# Minibinder substitutions against a UPF0149 family protein

The target was a UPF0149 family protein from Gammaproteobacteria.

Target sequence: MSAIDDERLPEYFDLQAALRRCGVAQGPAEVQGFALGLQCGQVSEPRRVWREELYSDLDPADVLAEECRRALDRVFDAAFQDTSDTPFELTLLLPRDIEVNSVRLGALRDWCQGFLYGFGLGGERLRHGLSAQTQELLHDITEFTRVDTENVDNSEQDQASLIEVEEYLREAVLLIRDDTQLERGGDEPK

Starting binder sequence: RSIFEEIDDAEDYEELVEVVEDEIDNTDDEELRERLEAALFHGQYYPFNPELFRRLIKHALEQQ

The two are predicted to dock like this:
Amino acid sequence: MSAIDDERLPEYFDLQAALRRCGVAQGPAEVQGFALGLQCGQVSEPRRVWREELYSDLDPADVLAEECRRALDRVFDAAFQDTSDTPFELTLLLPRDIEVNSVRLGALRDWCQGFLYGFGLGGERLRHGLSAQTQELLHDITEFTRVDTENVDNSEQDQASLIEVEEYLREAVLLIRDDTQLERGGDEPK
Amino acid sequence: RSIFEEIDDAEDYEELVEVVEDEIDNTDDEELRERLEAALFHGQYYPFNPELFRRLIKHALEQQ
């Protein structure tokens, strides 16, 4: 068991600090959700879109911008890692060394927002072919974005395990990705 | 005036839909029309977040 991911995902608060120092408005969970949404949506030229949406305006000679760009690209690379030979292990980039559930719930909401946006950039390719299961999953992800927005029902209910929501989102990504890869039905084996 | 200004001026989800639908009806650029139709389709997952929908629409307008 690896106690620490080697270099694929930055630690949540380290990435948060880097983003704030260089002026990127998105937080770490939103950024990862966005990367996974781009993957699931099979967005054309996804690295170009990634750069345009997140950091194309940063000065390439600025040391803080370079640090930020490298950290962001680690998130992108992890989302686009080829899993054909190894089991896909998705770890959501969430705050883990704190016990403040409102912060963790906010990160899950942010993740869902990023995912929906990145997925939506898949555009016309996806409009005609999403399975009913994928549409249901997208609807559920949409509902998670409503935390503390419009007349959101109170969350004083049993504090359902945030772990269960995280596991649901992890499974949703796997299912949606499989669905959208099949929808583009070219020769799949290399 | 420009569609970007109309998108920026829209105050909520319904206004954004109206601006996009009007452009779909009036544009002669079939590729743009398809991108905007896709944006409407995906926008159904953002009814509670007009800012996210605005970003999606702007991306569709700017895509090459």
């Amino acid at each position: 068991m690896s106690a620490i991911d080697d270099e694929r995902l930055p630690e949540y608060f380290d990435l948060q600090a880097a983003l704030r120092r260089c002026g990127v408005a998105q937080g770490p969970a939103e950024v990862q959700g966005f990367a996974l949404g781009l993957q699931c949506g099979q967005v054309s030229e996804p690295r170009r879109v990634w750069r345009e949406e997140l950091y194309s305006d940063l000065d390439p000679a600025d040391v803080l911008a370079e640090e930020c760009r490298r950290a962001l690209d680690r998130v992108f690379d992890a989302a686009f890692q080829d899993t054909s030979d190894t089991p896909f292990e998705l770890t959501l980039l969430l705050p883990r060394d704190i016990e403040v559930n409102s912060v963790r719930l906010g990160a899950l909401r942010d993740w869902c927002q990023g995912f929906l946006y990145g997925f939506g950039l898949g555009g016309e390719r996806l409009r005609h072919g999403l399975s009913a299961q994928t549409q249901e999953l997208l609807h559920d992800i949409t509902e998670f974005t409503r935390v503390d927005t419009e007349n959101v029902d109170n969350s004083e209910q049993d504090q359902a395990s945030l772990i269960e929501v995280e596991e649901y989102l992890r499974e949703a990504v796997l299912l949606i990705r499989d669905d959208t890869q099949l929808e583009r039905g070219g020769d799949e084996p290399k | 005036r420009s569609i970007f200004e109309e998108i920026d001026d829209a105050e909520d989800y319904e206004e954004l839909v109206e601006v996009v639908e009007d452009e779909i009806d009036n544009t002669d650029d079939e590729e743009l029309r398809e991108r905007l139709e896709a944006a409407l389709f995906h926008g159904q997952y953002y009814p509670f977040n007009p800012e996210l929908f605005r970003r999606l629409i702007k991306h569709a307008l700017e895509q090459q």

All structures and effects on binding came from computational predictions of the complex, not from measurements.

1. The first candidate made P47Q and N49S in the binder loop between helices 3 and 4, where P47 grazed target T142 and N49 grazed target Q113. The pair was predicted to be deleterious relative to the starting design, which remained the reference. The model could not place this binder reliably. Losing proline may have loosened the loop, but neither substitution was tested alone.

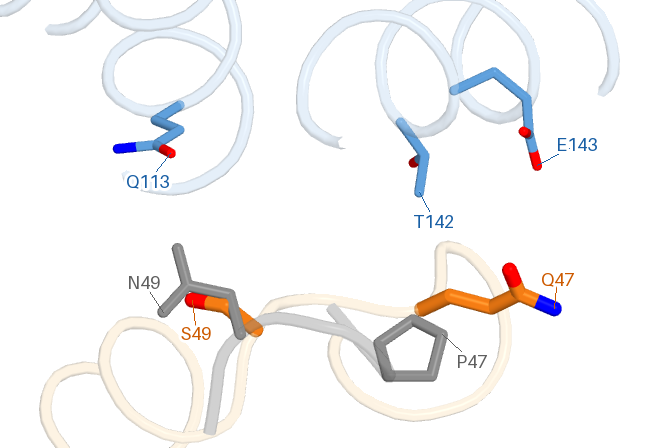
P47Q and N49S laid onto the earlier pose near target Q113, T142 and E143, with old side chains gray, new ones orange and target residues blue. The close-ups each come from a single predicted structure, whose polar contacts are dashed; only those that persist from model to model count as bonds in the text.

2. F41E replaced a helix 3 ring lying against target R127 and L130, and F48Y altered a loop residue touching target T142 and R146. This candidate was less likely to bind, by the model. E41 formed a salt bridge with R127 but left L130, Y48 kept only R146, and binder H42 lost its hydrogen bond to the target backbone. The new charge pair may not have repaid the lost nonpolar contact.

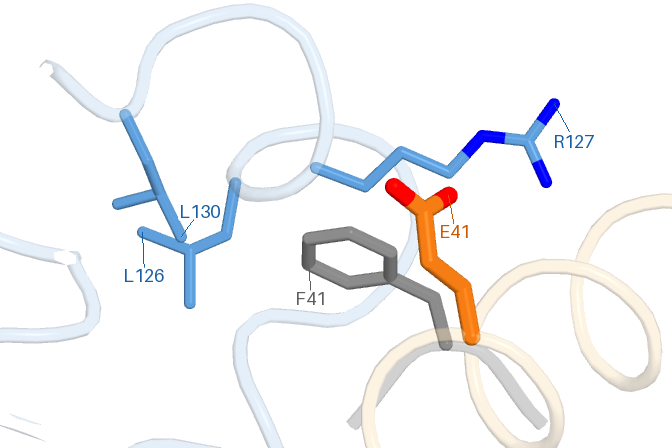
F41E beside target L126, R127 and L130.

3. E37V and F41V in helix 3 accompanied L52K in helix 4. E37 had formed a salt bridge with target R127, F41 had covered target R127 and L130, and L52 had met target Q113 and Y117. The set was expected to reduce affinity sharply. No dependable binding mode emerged, possibly because both binder partners of R127 were shortened at once.

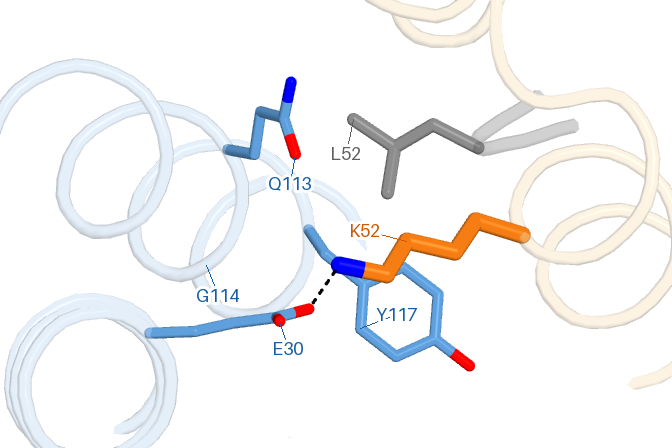
L52K near target E30, Q113 and Y117.

4. This candidate combined E34A, N49Q and R55Y. E34 in helix 3 and N49 had brushed target E124 and Q113, respectively, while R55 in helix 4 had paired with target E53 and rested on Y117. The combination was predicted to be strongly deleterious. Its placement was uncertain, and losing the positive charge facing an acidic part of the target was one plausible cause.

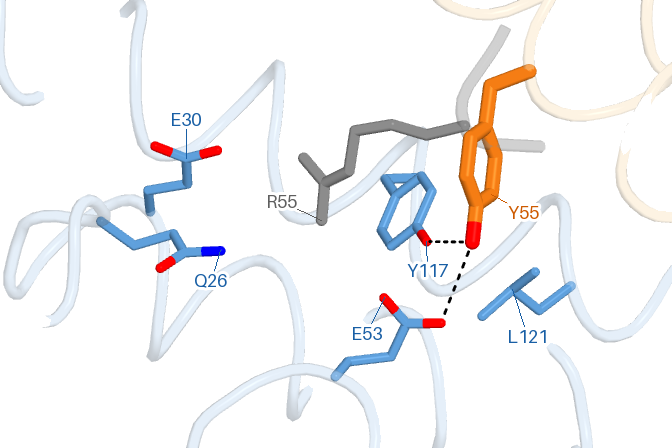
R55Y near target E30, E53 and Y117.

5. E37N, H42E and L56I came next. E37 had paired with target R127, and L56 in helix 4 had touched target G120 and L121. H42 in helix 3 had lain over target F119, G120 and G123, hydrogen bonding to the G123 backbone. By the model, binding became much less likely, with no trustworthy pose. A carboxylate at 42 may have been costly to bury against that largely nonpolar patch.

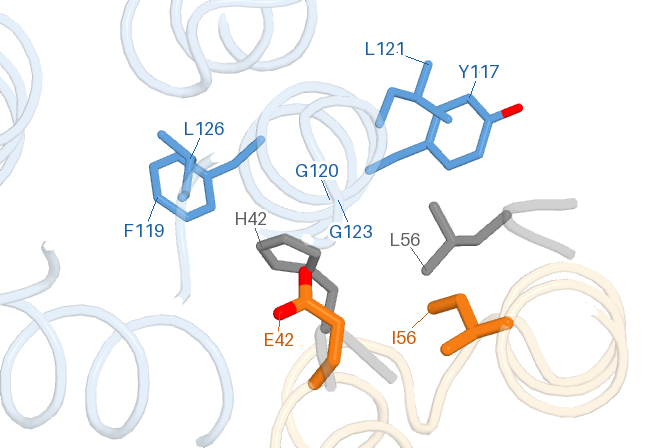
H42E and L56I near target F119, G120, L121 and G123.

6. E37Y, F41L and Y45F all fell in helix 3. E37 and F41 had engaged target R127, while Y45 had contacted target L138 and H139 and hydrogen bonded through its backbone to T142. A large reduction in affinity was expected. The complex was too uncertain to show whether the missing charge, ring or hydroxyl mattered most.

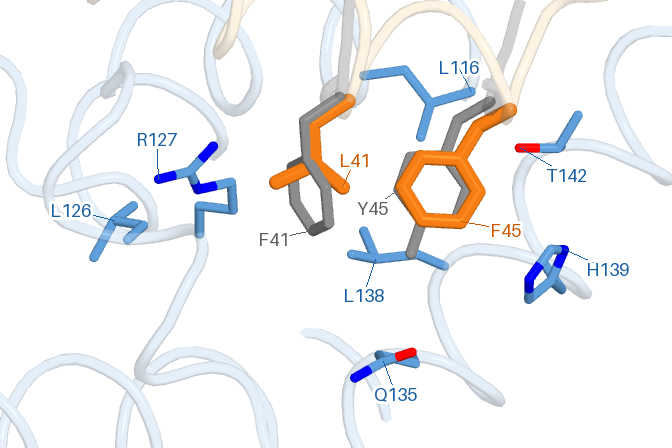
Y45F and F41L near target R127, Q135, L138 and H139.

7. E34Q changed a residue skimming target E124, while L52V and L56I changed the leucines over target Q113 and Y117 and over G120 and L121. The candidate was predicted to be beneficial and became the reference. Q34 had no persistent partner, V52 met target L116 and Y117, and I56 added Y117 to the leucine's contacts. Binder H42 moved its hydrogen bond to the target G122 backbone, and Y45 gained target L130 and Q135. The β-branched side chains may have seated helix 4 better around Y117.

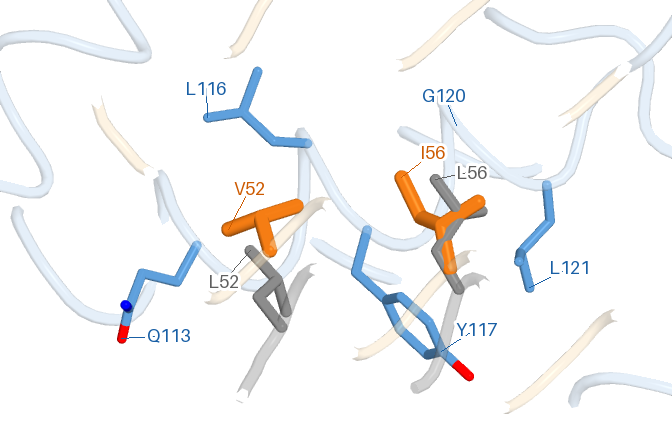
L56I and L52V beside target L116, Y117, G120 and L121.

8. Y46F and N49Q in the loop were joined by R55M. In the new reference, Y46 touched target L116 and hydrogen bonded to its backbone, N49 hydrogen bonded to target T145, and R55 paired with target E30 while lying on Y117. The set was predicted to be highly deleterious and gave no reliable arrangement. Like candidate 4, it both introduced Q49 and removed R55, so either change could have contributed.

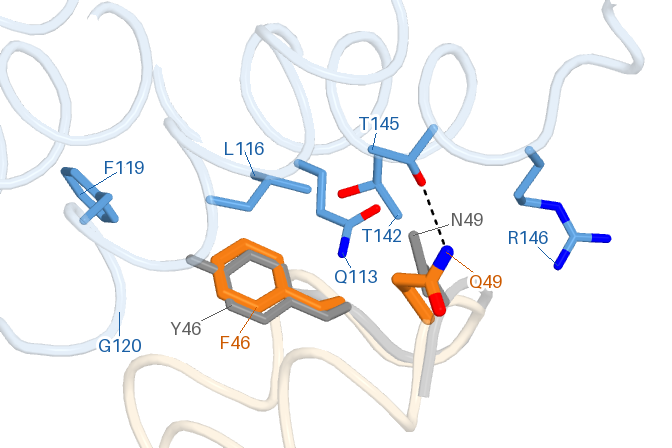
Y46F and N49Q near target L116, T142 and T145.

9. This candidate carried H42F, Y46L and F48Y. H42 had contacted target G120 and G122, Y46 target L116, and F48 target R146. The substitutions were expected to enhance affinity greatly and were carried forward. F42 spread across target L116, F119, G120 and L126, while L46 and Y48 retained their partners. Binder Y45 gained a hydrogen bond to target Q135, and H59 reached target V49. Fuller burial of the nonpolar patch probably outweighed the hydrogen bonds given up, although no substitution was isolated.

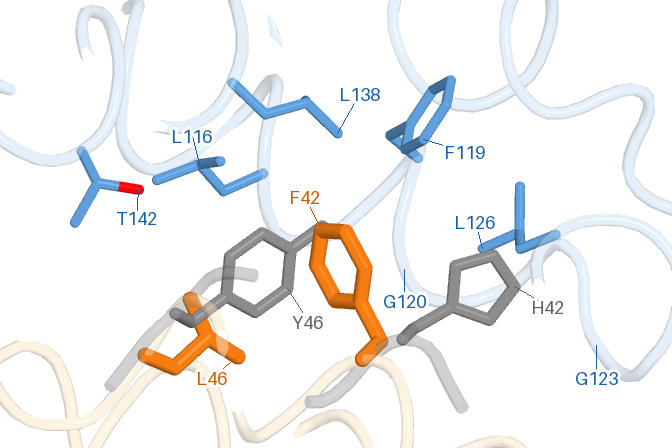
H42F and Y46L beside target L116, F119, G120 and L126.

10. Q34M and E37L altered residues in slight contact with target E124 and R127, and Y45E replaced the ring against target Q135 and L138. The model made this candidate far less likely to bind. M34 and L37 had no lasting contacts, E45 only grazed Q135, and binder F42 and L46 both lost target L116. Glutamate probably could not replace the broad surface that tyrosine had offered L138.

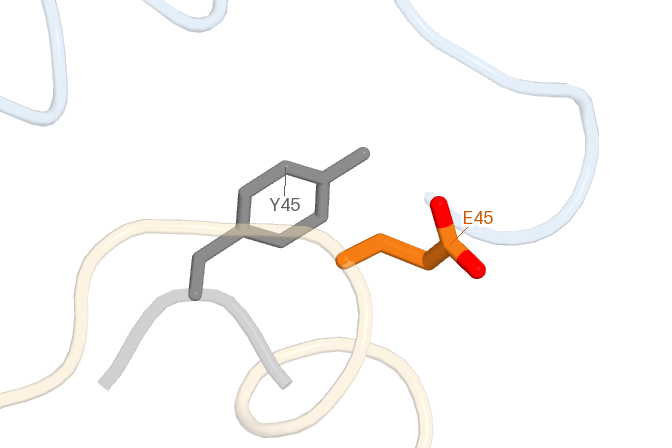
Y45E, with the old binder laid onto the new pose.

11. A38L and Y45I in helix 3 were combined with H59R in helix 4. A38 had sat against target G123, Y45 against target Q135 and L138, and H59 against target V49 and L121. The predicted effect was strongly deleterious. The binder shifted, with L38 still on G123 but I45 disengaged. R59 formed salt bridges with target E52 and E53, yet also approached the like-charged target R48. Those bridges apparently could not offset the disruption.

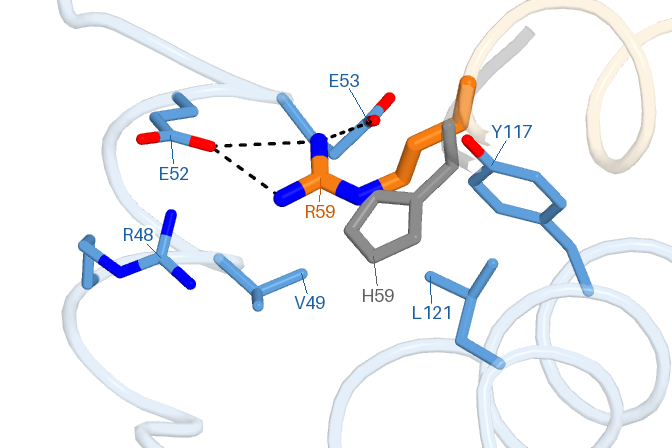
H59R among target R48, V49, E52 and E53.

12. E37Q and F41L changed the residues beside target R127, and H59S replaced the ring on target V49 and L121. Affinity was expected to fall steeply. Q37 had no stable partner and L41 kept R127, while S59 made only glancing contact with target E53, Y117 and L121. Serine may have been too small to cover this edge of the site.

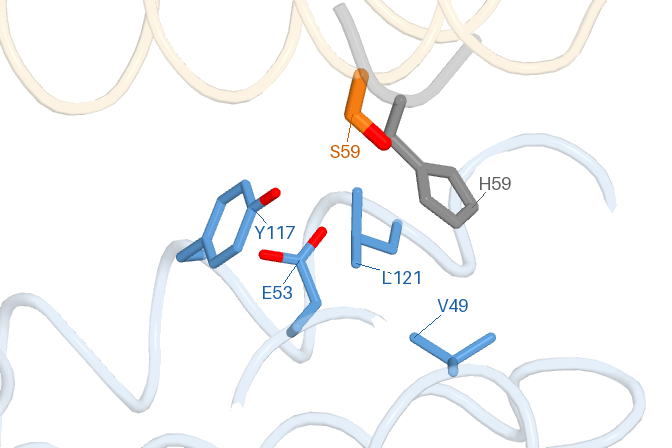
H59S near target V49, E53, Y117 and L121.

13. Q34N, F41L and H59L replaced residues that had, respectively, skimmed target E124, leaned on R127, and covered V49 and L121. This candidate was much less likely to bind, by the model, which found no convincing placement. It shared F41L with candidates 6 and 12, suggesting a need for the aromatic ring without proving it.

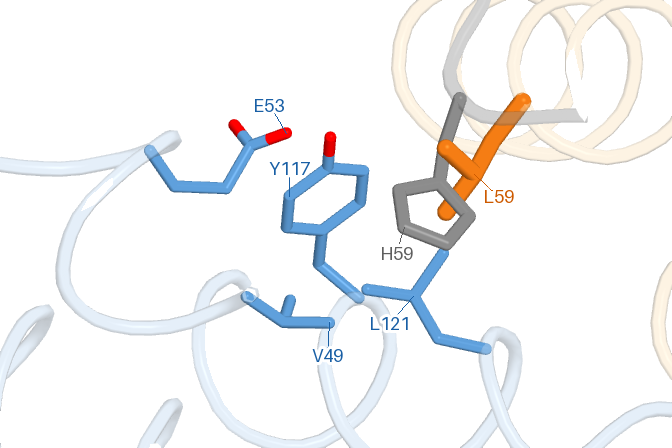
H59L near target V49, E53, Y117 and L121.

14. F42Q, R55W and I56S were made together. F42 had covered the patch around target F119, R55 had engaged target E30 and Y117, and I56 had contacted target Y117, G120 and L121. The trio was predicted to be severely deleterious, and its pose was unresolved. Polar side chains at 42 and 56 probably suited the nonpolar surface poorly, and the charge at 55 was also gone.

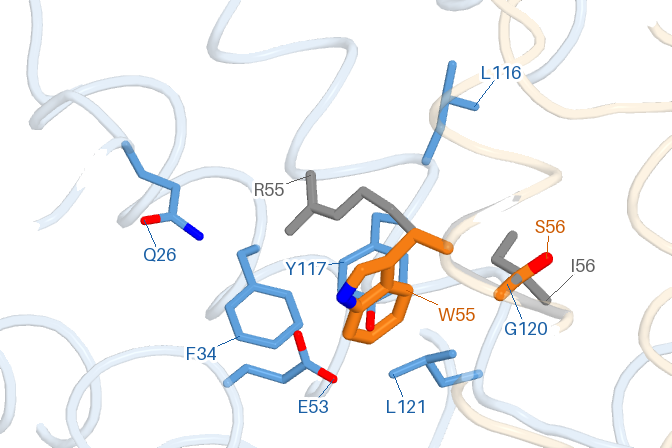
R55W and I56S laid onto the earlier pose near target E53, Y117, G120 and L121.

15. In the loop, Y48H replaced the ring lying on target R146, and N49R replaced the hydrogen bond partner of target T145. The pair was expected to reduce affinity greatly. H48 scarcely reached R146, R49 kept the T145 bond while contacting R146, and binder F42 lost target L116. The smaller ring, or the approach of two arginines, may have been responsible.

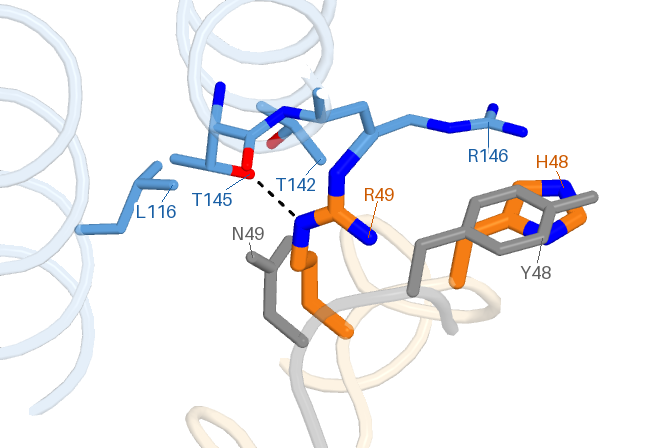
N49R and Y48H beside target T142, T145 and R146.

16. N49A replaced the amide bonded to target T145, and V52K the valine against target L116 and Y117. This candidate was more likely to bind, by the model, and became the reference. A49 met target Q113, while K52 kept Y117 and took over the salt bridge to target E30 from binder R55. Binder F41 regained target L130, and F42 exchanged target L116 for G123 and R127. Lysine plausibly offered both a hydrocarbon stem for the ring and a charge for the acid. Its presence in candidate 3 suggested that the surrounding binder residues mattered.

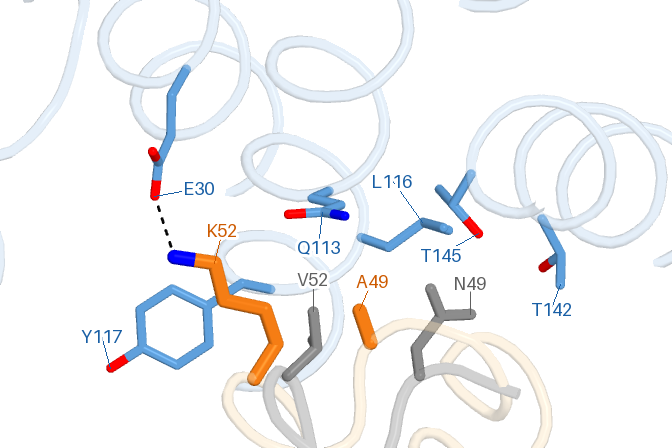
V52K and N49A near target E30, Q113, Y117 and T145.

17. P47W and Y48W changed adjacent loop residues that both touched target T142, with Y48 also on R146. The pair was predicted to be deleterious. Both tryptophans contacted R146 and neither retained T142, although binder F42 gained target L130. Two bulky rings may have fitted less closely against the target helix.

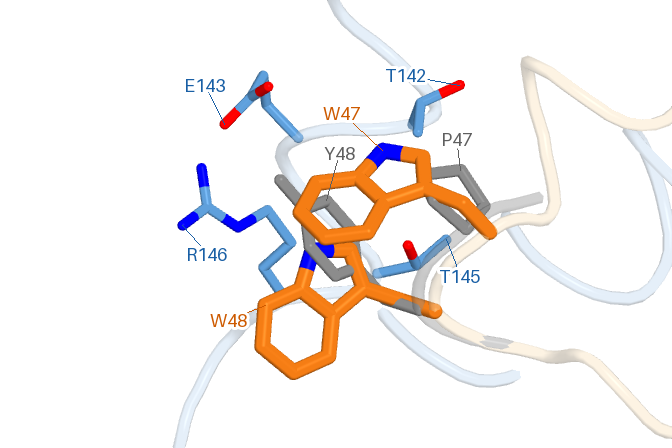
Y48W and P47W near target T142, E143 and R146.

18. This candidate combined F42L, A49L and K52Y. F42 had covered target F119, G120, G123, L126 and R127, A49 had met target Q113, and K52 had engaged target E30 and Y117. The set was predicted to be neutral and was not kept. L42 covered much the same patch, L49 added target T145, and Y52 hydrogen bonded to E30 while touching Q113 and Y117. Binder E37 also regained its salt bridge with target R127. The replacements seemed to do comparable work.

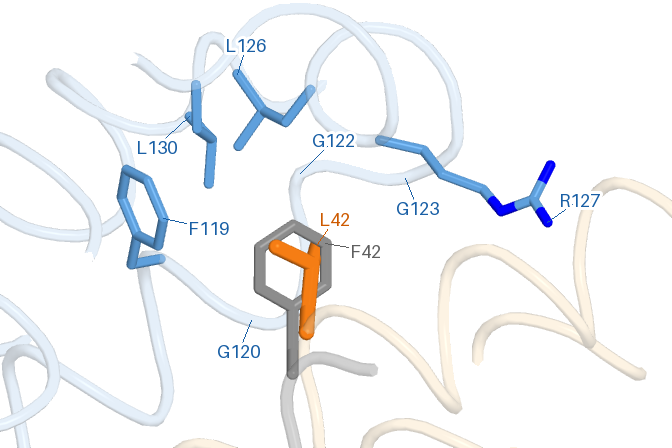
F42L beside target F119, G120, G123 and L126.

The best design was candidate 16, which carried E34Q, H42F, Y46L, F48Y, N49A, L52K and L56I relative to the start and was predicted to be far more likely to bind.

Final binder sequence: RSIFEEIDDAEDYEELVEVVEDEIDNTDDEELRQRLEAALFFGQYLPYAPEKFRRIIKHALEQQ

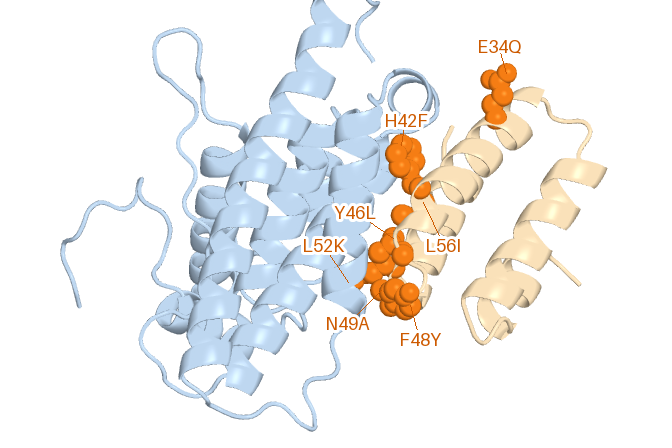
The final complex, with the target pale blue, the binder pale orange and side chains that differ from the start as orange spheres.

Overall, the predictions favored nonpolar coverage of the target surface from L116 to L126. Binder F42, L46 and I56 supplied it, and leucine was also tolerated at 42. Around this center, the favored design held a small A38 against target G123, and rings at four binder positions: F41 on target R127 and L130, Y45 on target L138 and H139, Y48 on target T142 and R146, and H59 on target L121. The long, positive binder side chains K52 and R55 lay across target Y117 to reach E30 and E53, although a hydrogen bonding tyrosine was accommodated at 52. In the loop, compact binder P47 and A49 met target T142 and Q113.

The predictions disfavored candidates with acids at binder positions 41, 42 or 45, glutamine at 42 together with serine at 56, long polar residues at 49, or replacements of F41, Y45, P47, R55 or H59. New salt bridges did not rescue candidates that gave up the rings at 41 or 45. Because every candidate carried several substitutions, these preferences for individual positions remained inferences.